Side-chain edits to a minibinder against a Hyphomicrobiales phage protein

The starting design is a helical minibinder of 89 residues, modelled with its first helix lying across a largely nonpolar surface of its target, a phage protein from Hyphomicrobiales. Every verdict on binding comes from a computed interface, and no structure or outcome here is measured.

The target, possibly one domain of the protein, has the sequence MSAFNYARSQATALRLLTKFGRSVTLKRSVPGNGPPHNPGEPTWISYSATAAVLPASKGTIEAFDNRLEGGSLIEERLRYVLMAPQMARSSGVGPDTIEPRSGDVLEFDGVAWTVLGCTSLNPAGTPVLYPMGVRRA

The starting design has the sequence SKMPEEMRLAWILLLIYIVSVVAKSKNGEKILKKVVEDLPDDIVKSFTDEDFKIIEDEAEEEEDDDEEYVEMRKKLLKQLIELLKKKKQ

Structure prediction before any mutation:
Amino acid sequence: MSAFNYARSQATALRLLTKFGRSVTLKRSVPGNGPPHNPGEPTWISYSATAAVLPASKGTIEAFDNRLEGGSLIEERLRYVLMAPQMARSSGVGPDTIEPRSGDVLEFDGVAWTVLGCTSLNPAGTPVLYPMGVRRA
Amino acid sequence: SKMPEEMRLAWILLLIYIVSVVAKSKNGEKILKKVVEDLPDDIVKSFTDEDFKIIEDEAEEEEDDDEEYVEMRKKLLKQLIELLKKKKQ
């Protein structure tokens, strides 16, 4: 049984991100309700959350391709994001919270970024942080 | 009891981010000391020498036109390593 206190770590991460981070909006599209051959316009579910947004660097571009040999190409349209798992649905119909995934959209400063992936490292069922790579569409 | 490697990396990157924010403040050193003081002991005890090296490597990067900010950020990143090592023992 693990002695590591994931609940305390989660609370600490939220406190730090609330103080030093920034507001973000996580959005997920839901297919239209029409038949399979013509589902109609997708709808969006939006969530307000708090995150730290970091520029991409050699140490942060490990899973997003284009890392070559000892050097790397740092893409100006790539960011590394550390998002607190606490969030509030601000529009749309869906679950109270979601785990970010490839294809979701993260918005901040009026700019939409596509989520490339998210590593949820919480085998105890209590996510501490949602680290994700994002790319500008 | 052990934090997964990717979660340790996420924490290290969060602390580097906080340094970058507080390096813009006149009270940055005091704020950083308080941040480290308030970290749970089990998080700090999970950090390894490889994690400290990530911070050290970041301190040697120069990426901003503001030379005063770059020097303060470098100072605070080195301070972060010392504070974490002291708390870990």
């Amino acid at each position: 049984m693990s002695a590591f206190n994931y609940a305390r770590s989660q609370a600490t991460a939220l406190r730090l991100l609330t103080k030093f981070g920034r507001s973000v909006t996580l959005k997920r599209s839901v297919p239209g309700n029409g038949p399979p051959h013509n589902p109609g316009e997708p709808t969006w579910i939006s969530y307000s959350a708090t995150a730290a947004v970091l520029p991409a660097s050699k140490g942060t571009i490990e899973a997003f391709d284009n890392r070559l040999e000892g050097g790397s190409l740092i893409e100006e349209r790539l960011r590394y994001v550390l998002m607190a798992p606490q969030m509030a649905r601000s529009s749309g119909v869906g679950p109270d919270t979601i785990e970010p995934r490839s294809g979701d959209v993260l918005e901040f400063d009026g700019v939409a970024w596509t989520v490339l992936g998210c590593t949820s490292l919480n085998p105890a069922g209590t996510p501490v942080l949602y680290p994700m790579g994002v790319r500008r569409a | 009891s052990k934090m997964p490697e990717e979660m340790r990396l996420a924490w290290i990157l969060l602390l580097i981010y906080i340094v970058s924010v507080v390096a813009k403040s006149k009270n940055g050193e005091k704020i950083l000391k308080k941040v480290v003081e308030d970290l749970p002991d089990d998080i700090v005890k999970s950090f390894t020498d490889e994690d400290f090296k990530i911070i050290e490597d970041e301190a040697e990067e120069e990426e901003d036109d503001d030379e005063e900010y770059v020097e303060m950020r470098k100072k605070l990143l080195k301070q972060l390593i010392e504070l974490l090592k002291k708390k870990k023992q």

Along the binder's first helix, Met7 rests on the target's Leu121 and Val128, while Trp11, Leu14 and Ile18 lie against the target helix running from Ser9 to Phe20. Binder Leu13 and Tyr17 reach toward neighbouring strands. The binder's second helix helps cover target Leu16 and Phe20, and its third sits beside target Phe4. Each trial makes one edit to the baseline, meaning the best design so far.

The first trial puts asparagine in place of Glu6, and the model finds the design about as likely to bind as before. The glutamate, in the binder's first helix, only grazes target Leu121, whereas the shorter, neutral asparagine lies against target Thr119. Neither the charge nor the exact partner seems to matter much here. The baseline keeps its glutamate.

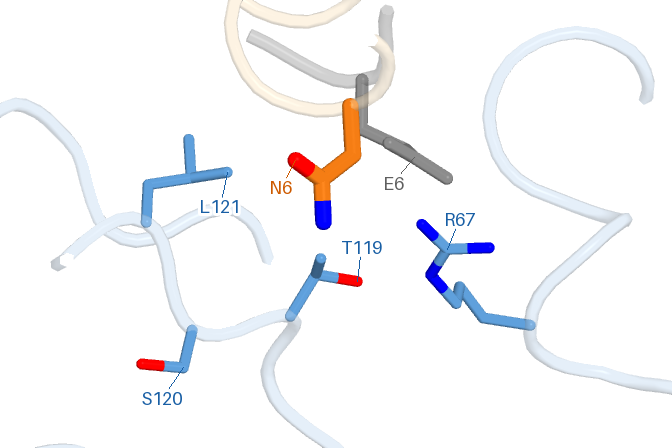
Asparagine (orange) in place of binder Glu6 (gray), with target residues including Thr119 and Leu121 in blue. In every panel, a dashed line is a polar contact in that particular model; the text follows the consensus of the predictions, so the two can differ.

With glutamate in place of Leu14, the design is far less likely to bind, by the model. The leucine extends from the binder's first helix onto target Leu17, but the variant has no reliable predicted placement on the target. A carboxylate on so nonpolar a surface would give up water without compensation, which may contribute. The edit is dropped.

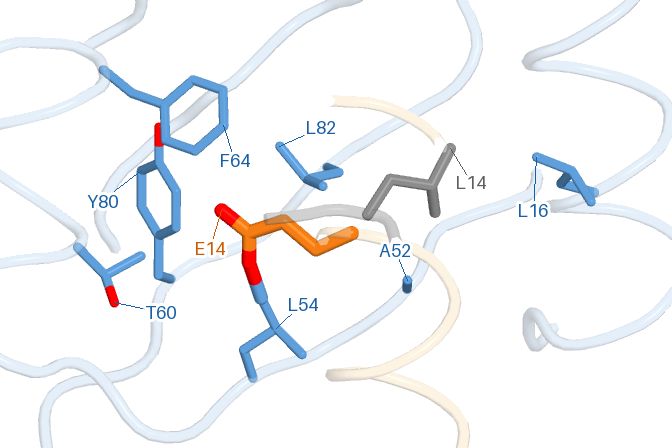
Glutamate in place of binder Leu14, shown with target Leu16, Leu54, Tyr80 and Leu82.

Tryptophan in place of Leu14 also makes binding much less likely in the model. Again the complex cannot be predicted with confidence, so no new contacts can be set against the leucine's contact with target Leu17. Hydrophobicity alone is evidently insufficient, and the broad, rigid indole may not fit the space. Leucine stays.

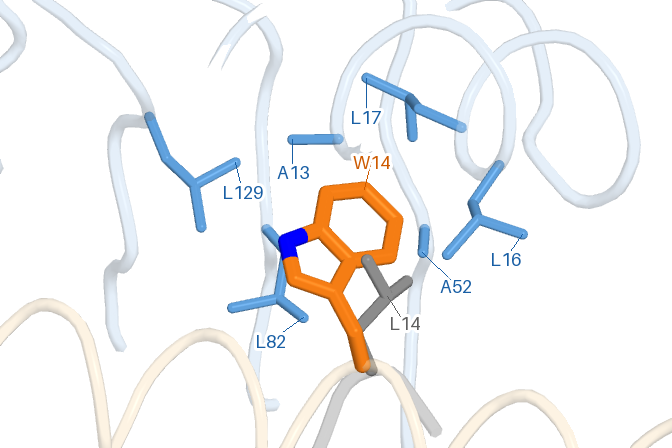
Tryptophan in place of binder Leu14, shown with target Ala13, Leu16, Leu17 and Leu82.

The next trial has valine in place of Tyr17, and the predicted likelihood of binding falls steeply. This tyrosine of the binder's first helix lies against target Phe20, Gly21, Ala52 and Leu54 and forms a hydrogen bond with the backbone of Phe20. Valine has neither the same reach nor a polar group, which may be why the model finds no dependable arrangement for the complex. It is not retained.

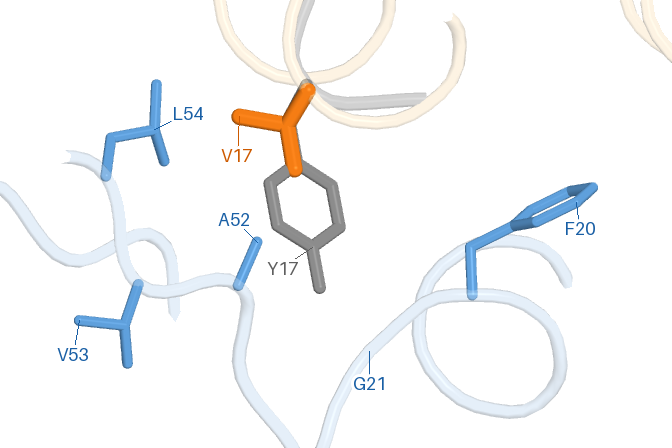
Valine in place of binder Tyr17, laid onto the baseline's pose, with target Phe20, Gly21, Ala52 and Leu54.

Tryptophan in place of Tyr17 leaves the design far less likely to bind, by the model. The indole sits along the target strand at Ala52, Val53 and Leu54, but gives up the tyrosine's contacts with target Phe20 and Gly21, including the hydrogen bond. A large aromatic ring thus appears insufficient if it serves only the strand side of the site. The baseline is unchanged.

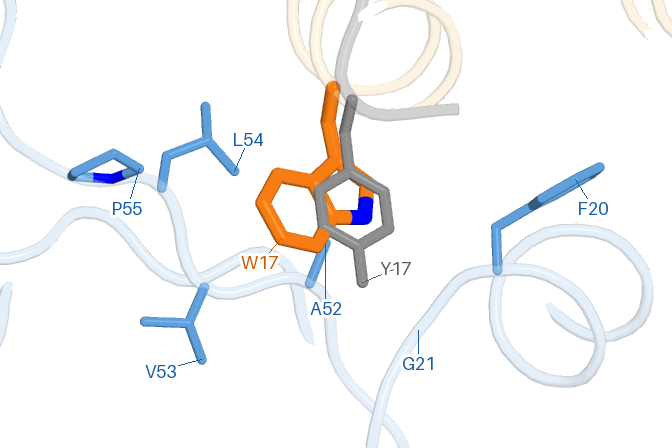
Tryptophan in place of binder Tyr17, shown with target Phe20, Ala52, Val53 and Leu54.

When valine is put in place of Ile18, the model rates the design more likely to bind. The isoleucine, in the binder's first helix, touches target Leu16 and Phe20, and the valine keeps only Phe20. Meanwhile binder Leu14 gains a contact with target Leu82. Removing one carbon may let the helix settle more comfortably while preserving a nonpolar face for the phenyl ring. This design becomes the baseline.

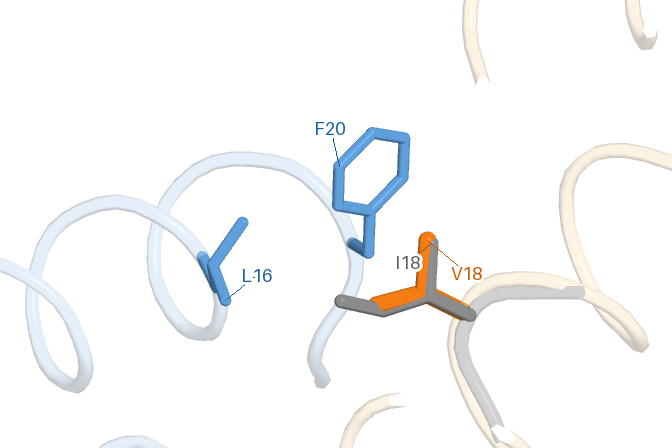
Valine in place of binder Ile18, shown with target Leu16 and Phe20.

Tryptophan in place of Met7 makes the design much less likely to bind, according to the model. In the baseline this first-helix methionine touches target Tyr6, Leu121 and Val128, and tryptophan keeps all three while adding Pro123. Elsewhere, however, binder Trp11 loses both its hydrogen bond to target Ser9 and its contact with target Leu16, and binder Leu13 leaves target Thr60. The rigid ring probably unseats the helix where a flexible methionine can adapt. The edit is discarded.

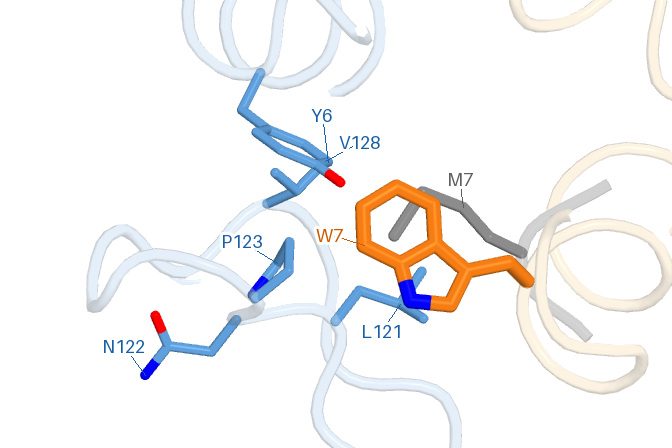
Tryptophan in place of binder Met7, shown with target Tyr6, Leu121, Pro123 and Val128.

With threonine in place of Val18, binding becomes far less likely in the model. Both side chains touch target Phe20, but with threonine the bond from binder Trp11 to target Ser9 disappears, as does the contact of binder Leu14 with target Leu82. A new salt bridge between binder Asp38 and target Arg15 does not make up the difference. Since threonine and valine are nearly the same shape, the likely cause is the hydroxyl in a nonpolar setting. Valine remains.

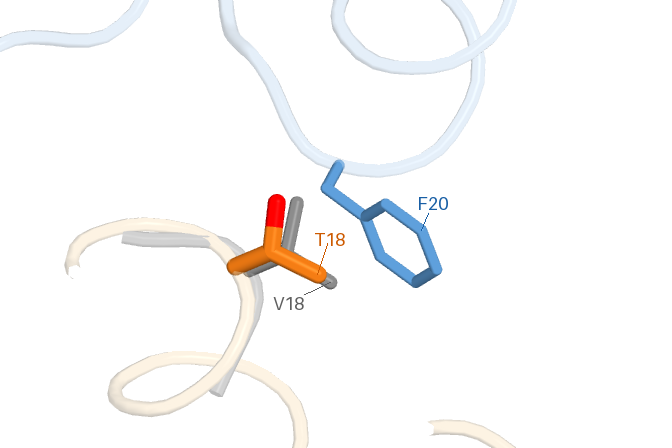
Threonine in place of binder Val18, shown with target Phe20.

Aspartate in place of Glu63 yields a design that the model considers less likely to bind. The glutamate, in a binder loop, just brushes target Pro55, and the shorter aspartate has no consistent contact with the target. So faint a contact does not explain the decline. The edit is set aside.

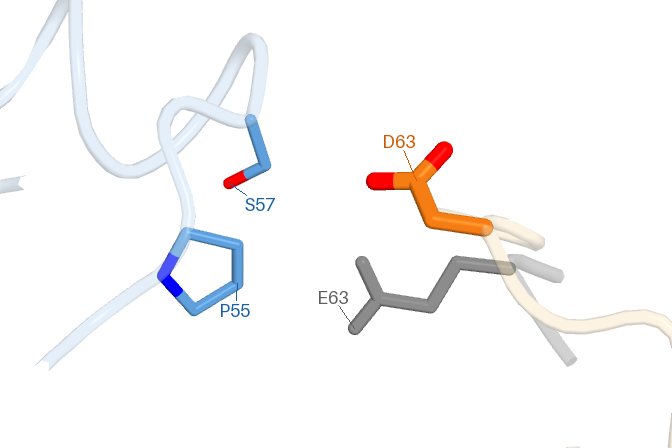
Aspartate in place of binder Glu63, shown with target Pro55 and Ser57.

The model judges a design with arginine in place of Leu14 far less likely to bind. In the current baseline the leucine nestles among target Ala13, Leu16, Leu17 and Leu82, whereas the variant cannot be positioned with any certainty. These neighbours offer nothing to pair with a guanidinium group, and the pocket seems no more suited to positive charge than to negative. Leucine is kept.

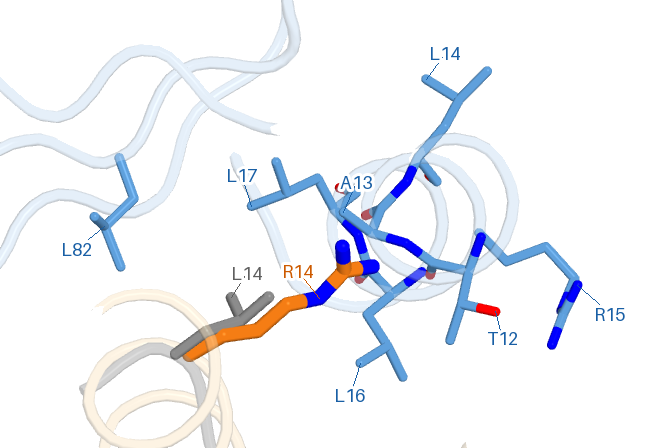
Arginine in place of binder Leu14, laid onto the baseline's pose, with target Ala13, Leu16, Leu17 and Leu82.

Isoleucine in place of Ala10 lowers the modelled likelihood of binding. The alanine, in the binder's first helix, lies at the edge of contact with target Leu82, Leu129 and Pro131. Isoleucine presses on all three and also on target Phe64 and Leu121, while binder Leu13 exchanges target Tyr80 for Phe64. The added bulk may cost more by displacing its neighbour than it gains by filling space. The baseline retains alanine.

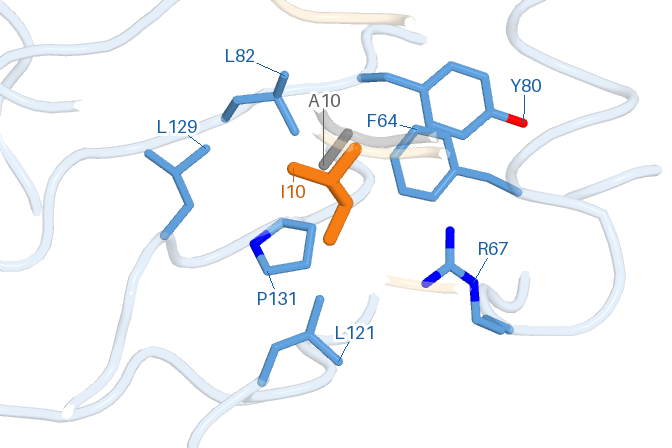
Isoleucine in place of binder Ala10, shown with target Phe64, Leu82, Leu121, Leu129 and Pro131.

Given phenylalanine in place of Tyr17, the design is much less likely to bind, by the model. The ring still meets target Phe20, Gly21, Ala52 and Leu54, but the hydrogen bond to the Phe20 backbone is gone, and binder Leu13 loses target Thr60. Because the edit removes only a hydroxyl, it points to that hydrogen bond as a major part of the tyrosine's value. Tyrosine stays.

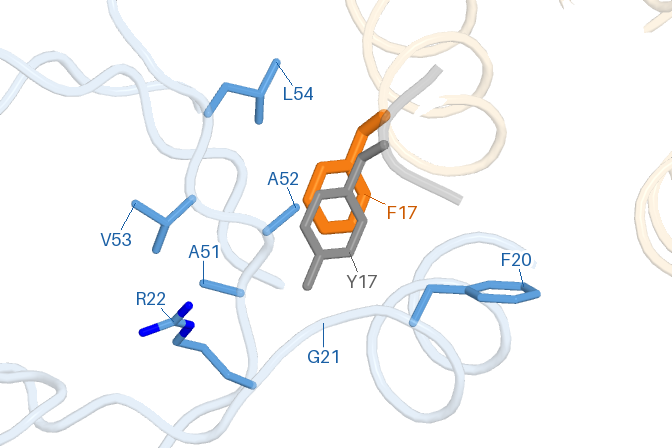
Phenylalanine in place of binder Tyr17, shown with target Phe20, Gly21, Ala52 and Leu54.

Another trial puts leucine in place of Tyr17, and binding is predicted to be far less likely. No trustworthy model of the complex emerges. Leucine offers neither a flat ring to span target Phe20 and Leu54 nor a group to bond with the target backbone, which fits the view that this position needs tyrosine's shape and hydroxyl together. The edit is not carried forward.

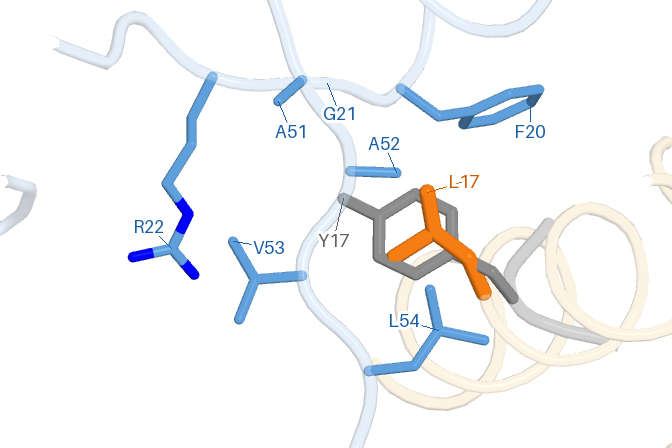
Leucine in place of binder Tyr17, shown with target Phe20, Gly21, Ala52 and Leu54.

Tyrosine in place of Asp42 sharply reduces the likelihood of binding in the model. The aspartate, in the binder's third helix, touches target Phe4, bonds to the backbone of target Asn5 and forms a salt bridge with target Arg8. Tyrosine keeps a bond to Asn5 and adds bonds to target Ser9, but loses Phe4 and the salt bridge. Binder Met3 also leaves target Phe4, and binder Trp11 loses its Ser9 bond and its contact with target Leu16. The new bonds apparently cannot replace the charge pair and the surrounding fit, and aspartate is kept.

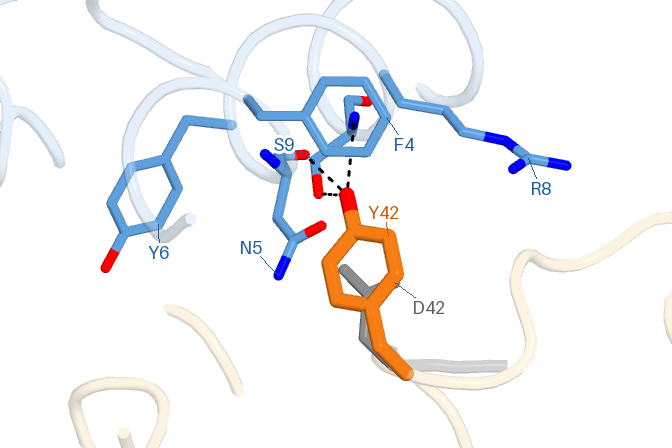
Tyrosine in place of binder Asp42, shown with target Phe4, Asn5, Arg8 and Ser9.

With tyrosine in place of Ile43, the model again finds the design far less likely to bind. The isoleucine, also in the binder's third helix, rests on target Phe4 and Ser9. Tyrosine keeps these, adds target Thr12, and hydrogen-bonds to Ser9 and the backbone of Arg8. However, binder Asp42 loses its bond to target Asn5, binder Pro40 leaves target Thr12, and binder Glu6 leaves target Leu121. The larger ring seems to make its contacts at the expense of others. The baseline stands.

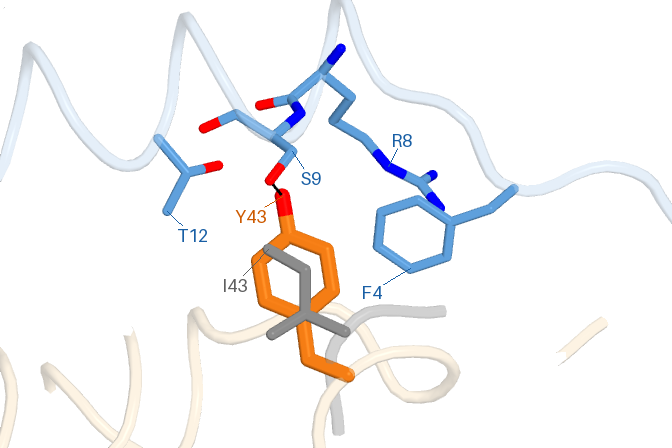
Tyrosine in place of binder Ile43, shown with target Phe4, Arg8, Ser9 and Thr12.

Alanine in place of Leu14 produces a design much less likely to bind, by the model, and its position on the target is uncertain. A lone methyl group would leave largely empty the space that leucine fills among target Ala13, Leu16, Leu17 and Leu82. Together with the glutamate, tryptophan and arginine variants, this suggests a pocket that selects for both size and nonpolar character. The edit is dropped.

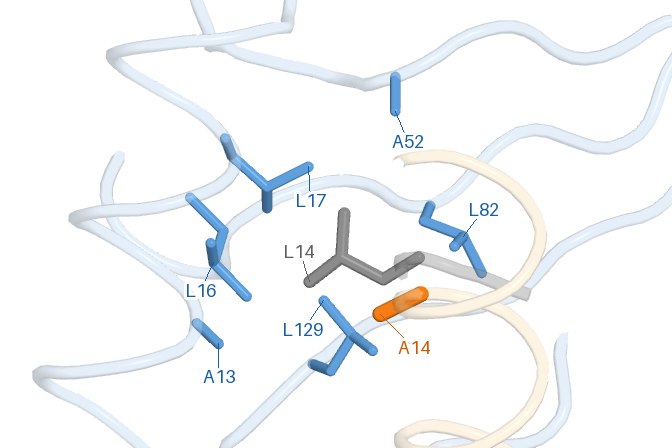
Alanine in place of binder Leu14, shown with target Ala13, Leu16, Leu17 and Leu82.

Phenylalanine in place of Leu13 makes the design more likely to bind, by the model. The leucine, in the binder's first helix, touches target Thr60 and Tyr80, and the phenyl ring keeps both while extending to target Leu54, Gly59 and Ala63. Binder Glu6 loses target Leu121 and binder Leu14 loses target Leu82, but the broader nonpolar coverage appears to outweigh these losses. The edit joins Val18 in the new baseline.

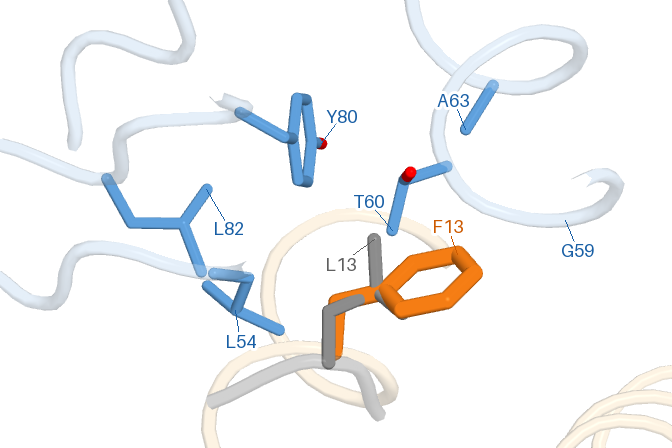
Phenylalanine in place of binder Leu13, shown with target Leu54, Gly59, Thr60, Ala63 and Tyr80.

Serine in place of Asp42 leaves binding far less likely in the model. Serine still touches target Phe4 but makes neither the bond to the target's Asn5 backbone nor the salt bridge with its Arg8. Binder Trp11 also loses its bond to target Ser9, and binder Ile43 leaves target Phe4. Since both a small and a large neutral residue fare poorly here, the carboxylate is probably what matters. Aspartate remains.

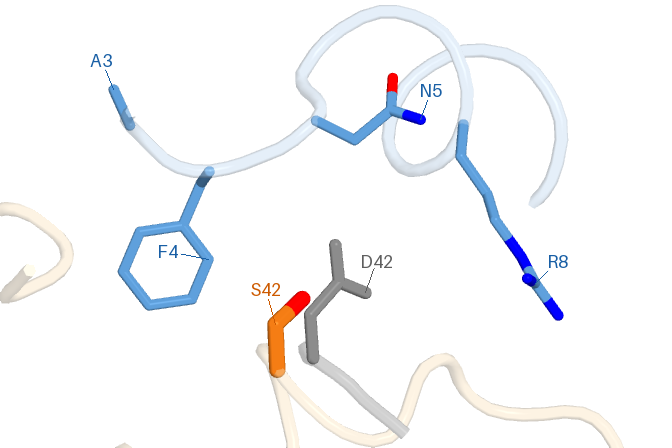
Serine in place of binder Asp42, shown with target Phe4, Asn5 and Arg8.

The best design overall carries valine in place of Ile18 and phenylalanine in place of Leu13. The model rates it far more likely to bind than the starting design and is confident in its interface.

Its sequence is SKMPEEMRLAWIFLLIYVVSVVAKSKNGEKILKKVVEDLPDDIVKSFTDEDFKIIEDEAEEEEDDDEEYVEMRKKLLKQLIELLKKKKQ

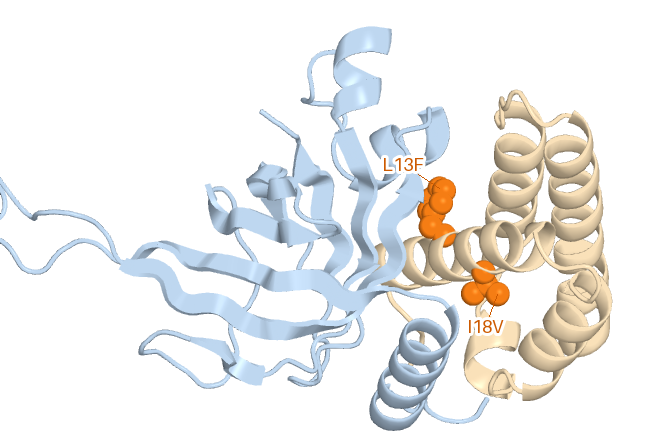
The final complex, with the target pale blue, the binder pale orange and the side chains that differ from the start as orange spheres.

Against this target, the predictions favor a closely fitted nonpolar helix held by a few specific polar bonds. On the binder, they favor leucine at position 14 against target Ala13, Leu16 and Leu17, tyrosine at 17 with its bond to the target's Phe20 backbone, and a small nonpolar valine at 18 against the Phe20 ring. Position 13 has room for an aromatic ring among target Leu54, Thr60 and Tyr80, while position 42 does best with aspartate, paired with target Arg8 and the Asn5 backbone. Binder Trp11, though never edited, also seems worth preserving, since its bond to target Ser9 vanishes in several of the poorly rated variants.

The predictions disfavor charge or a large change of size at binder position 14, a hydroxyl at 18, and removal of the hydroxyl at 17 or the carboxylate at 42. They also prefer Glu63 to aspartate, for reasons the contacts leave unclear. Extra bulk is disfavored at positions 7, 10 and 43, where methionine, alanine and isoleucine do better than larger residues that touch more of the target but disturb contacts already in place.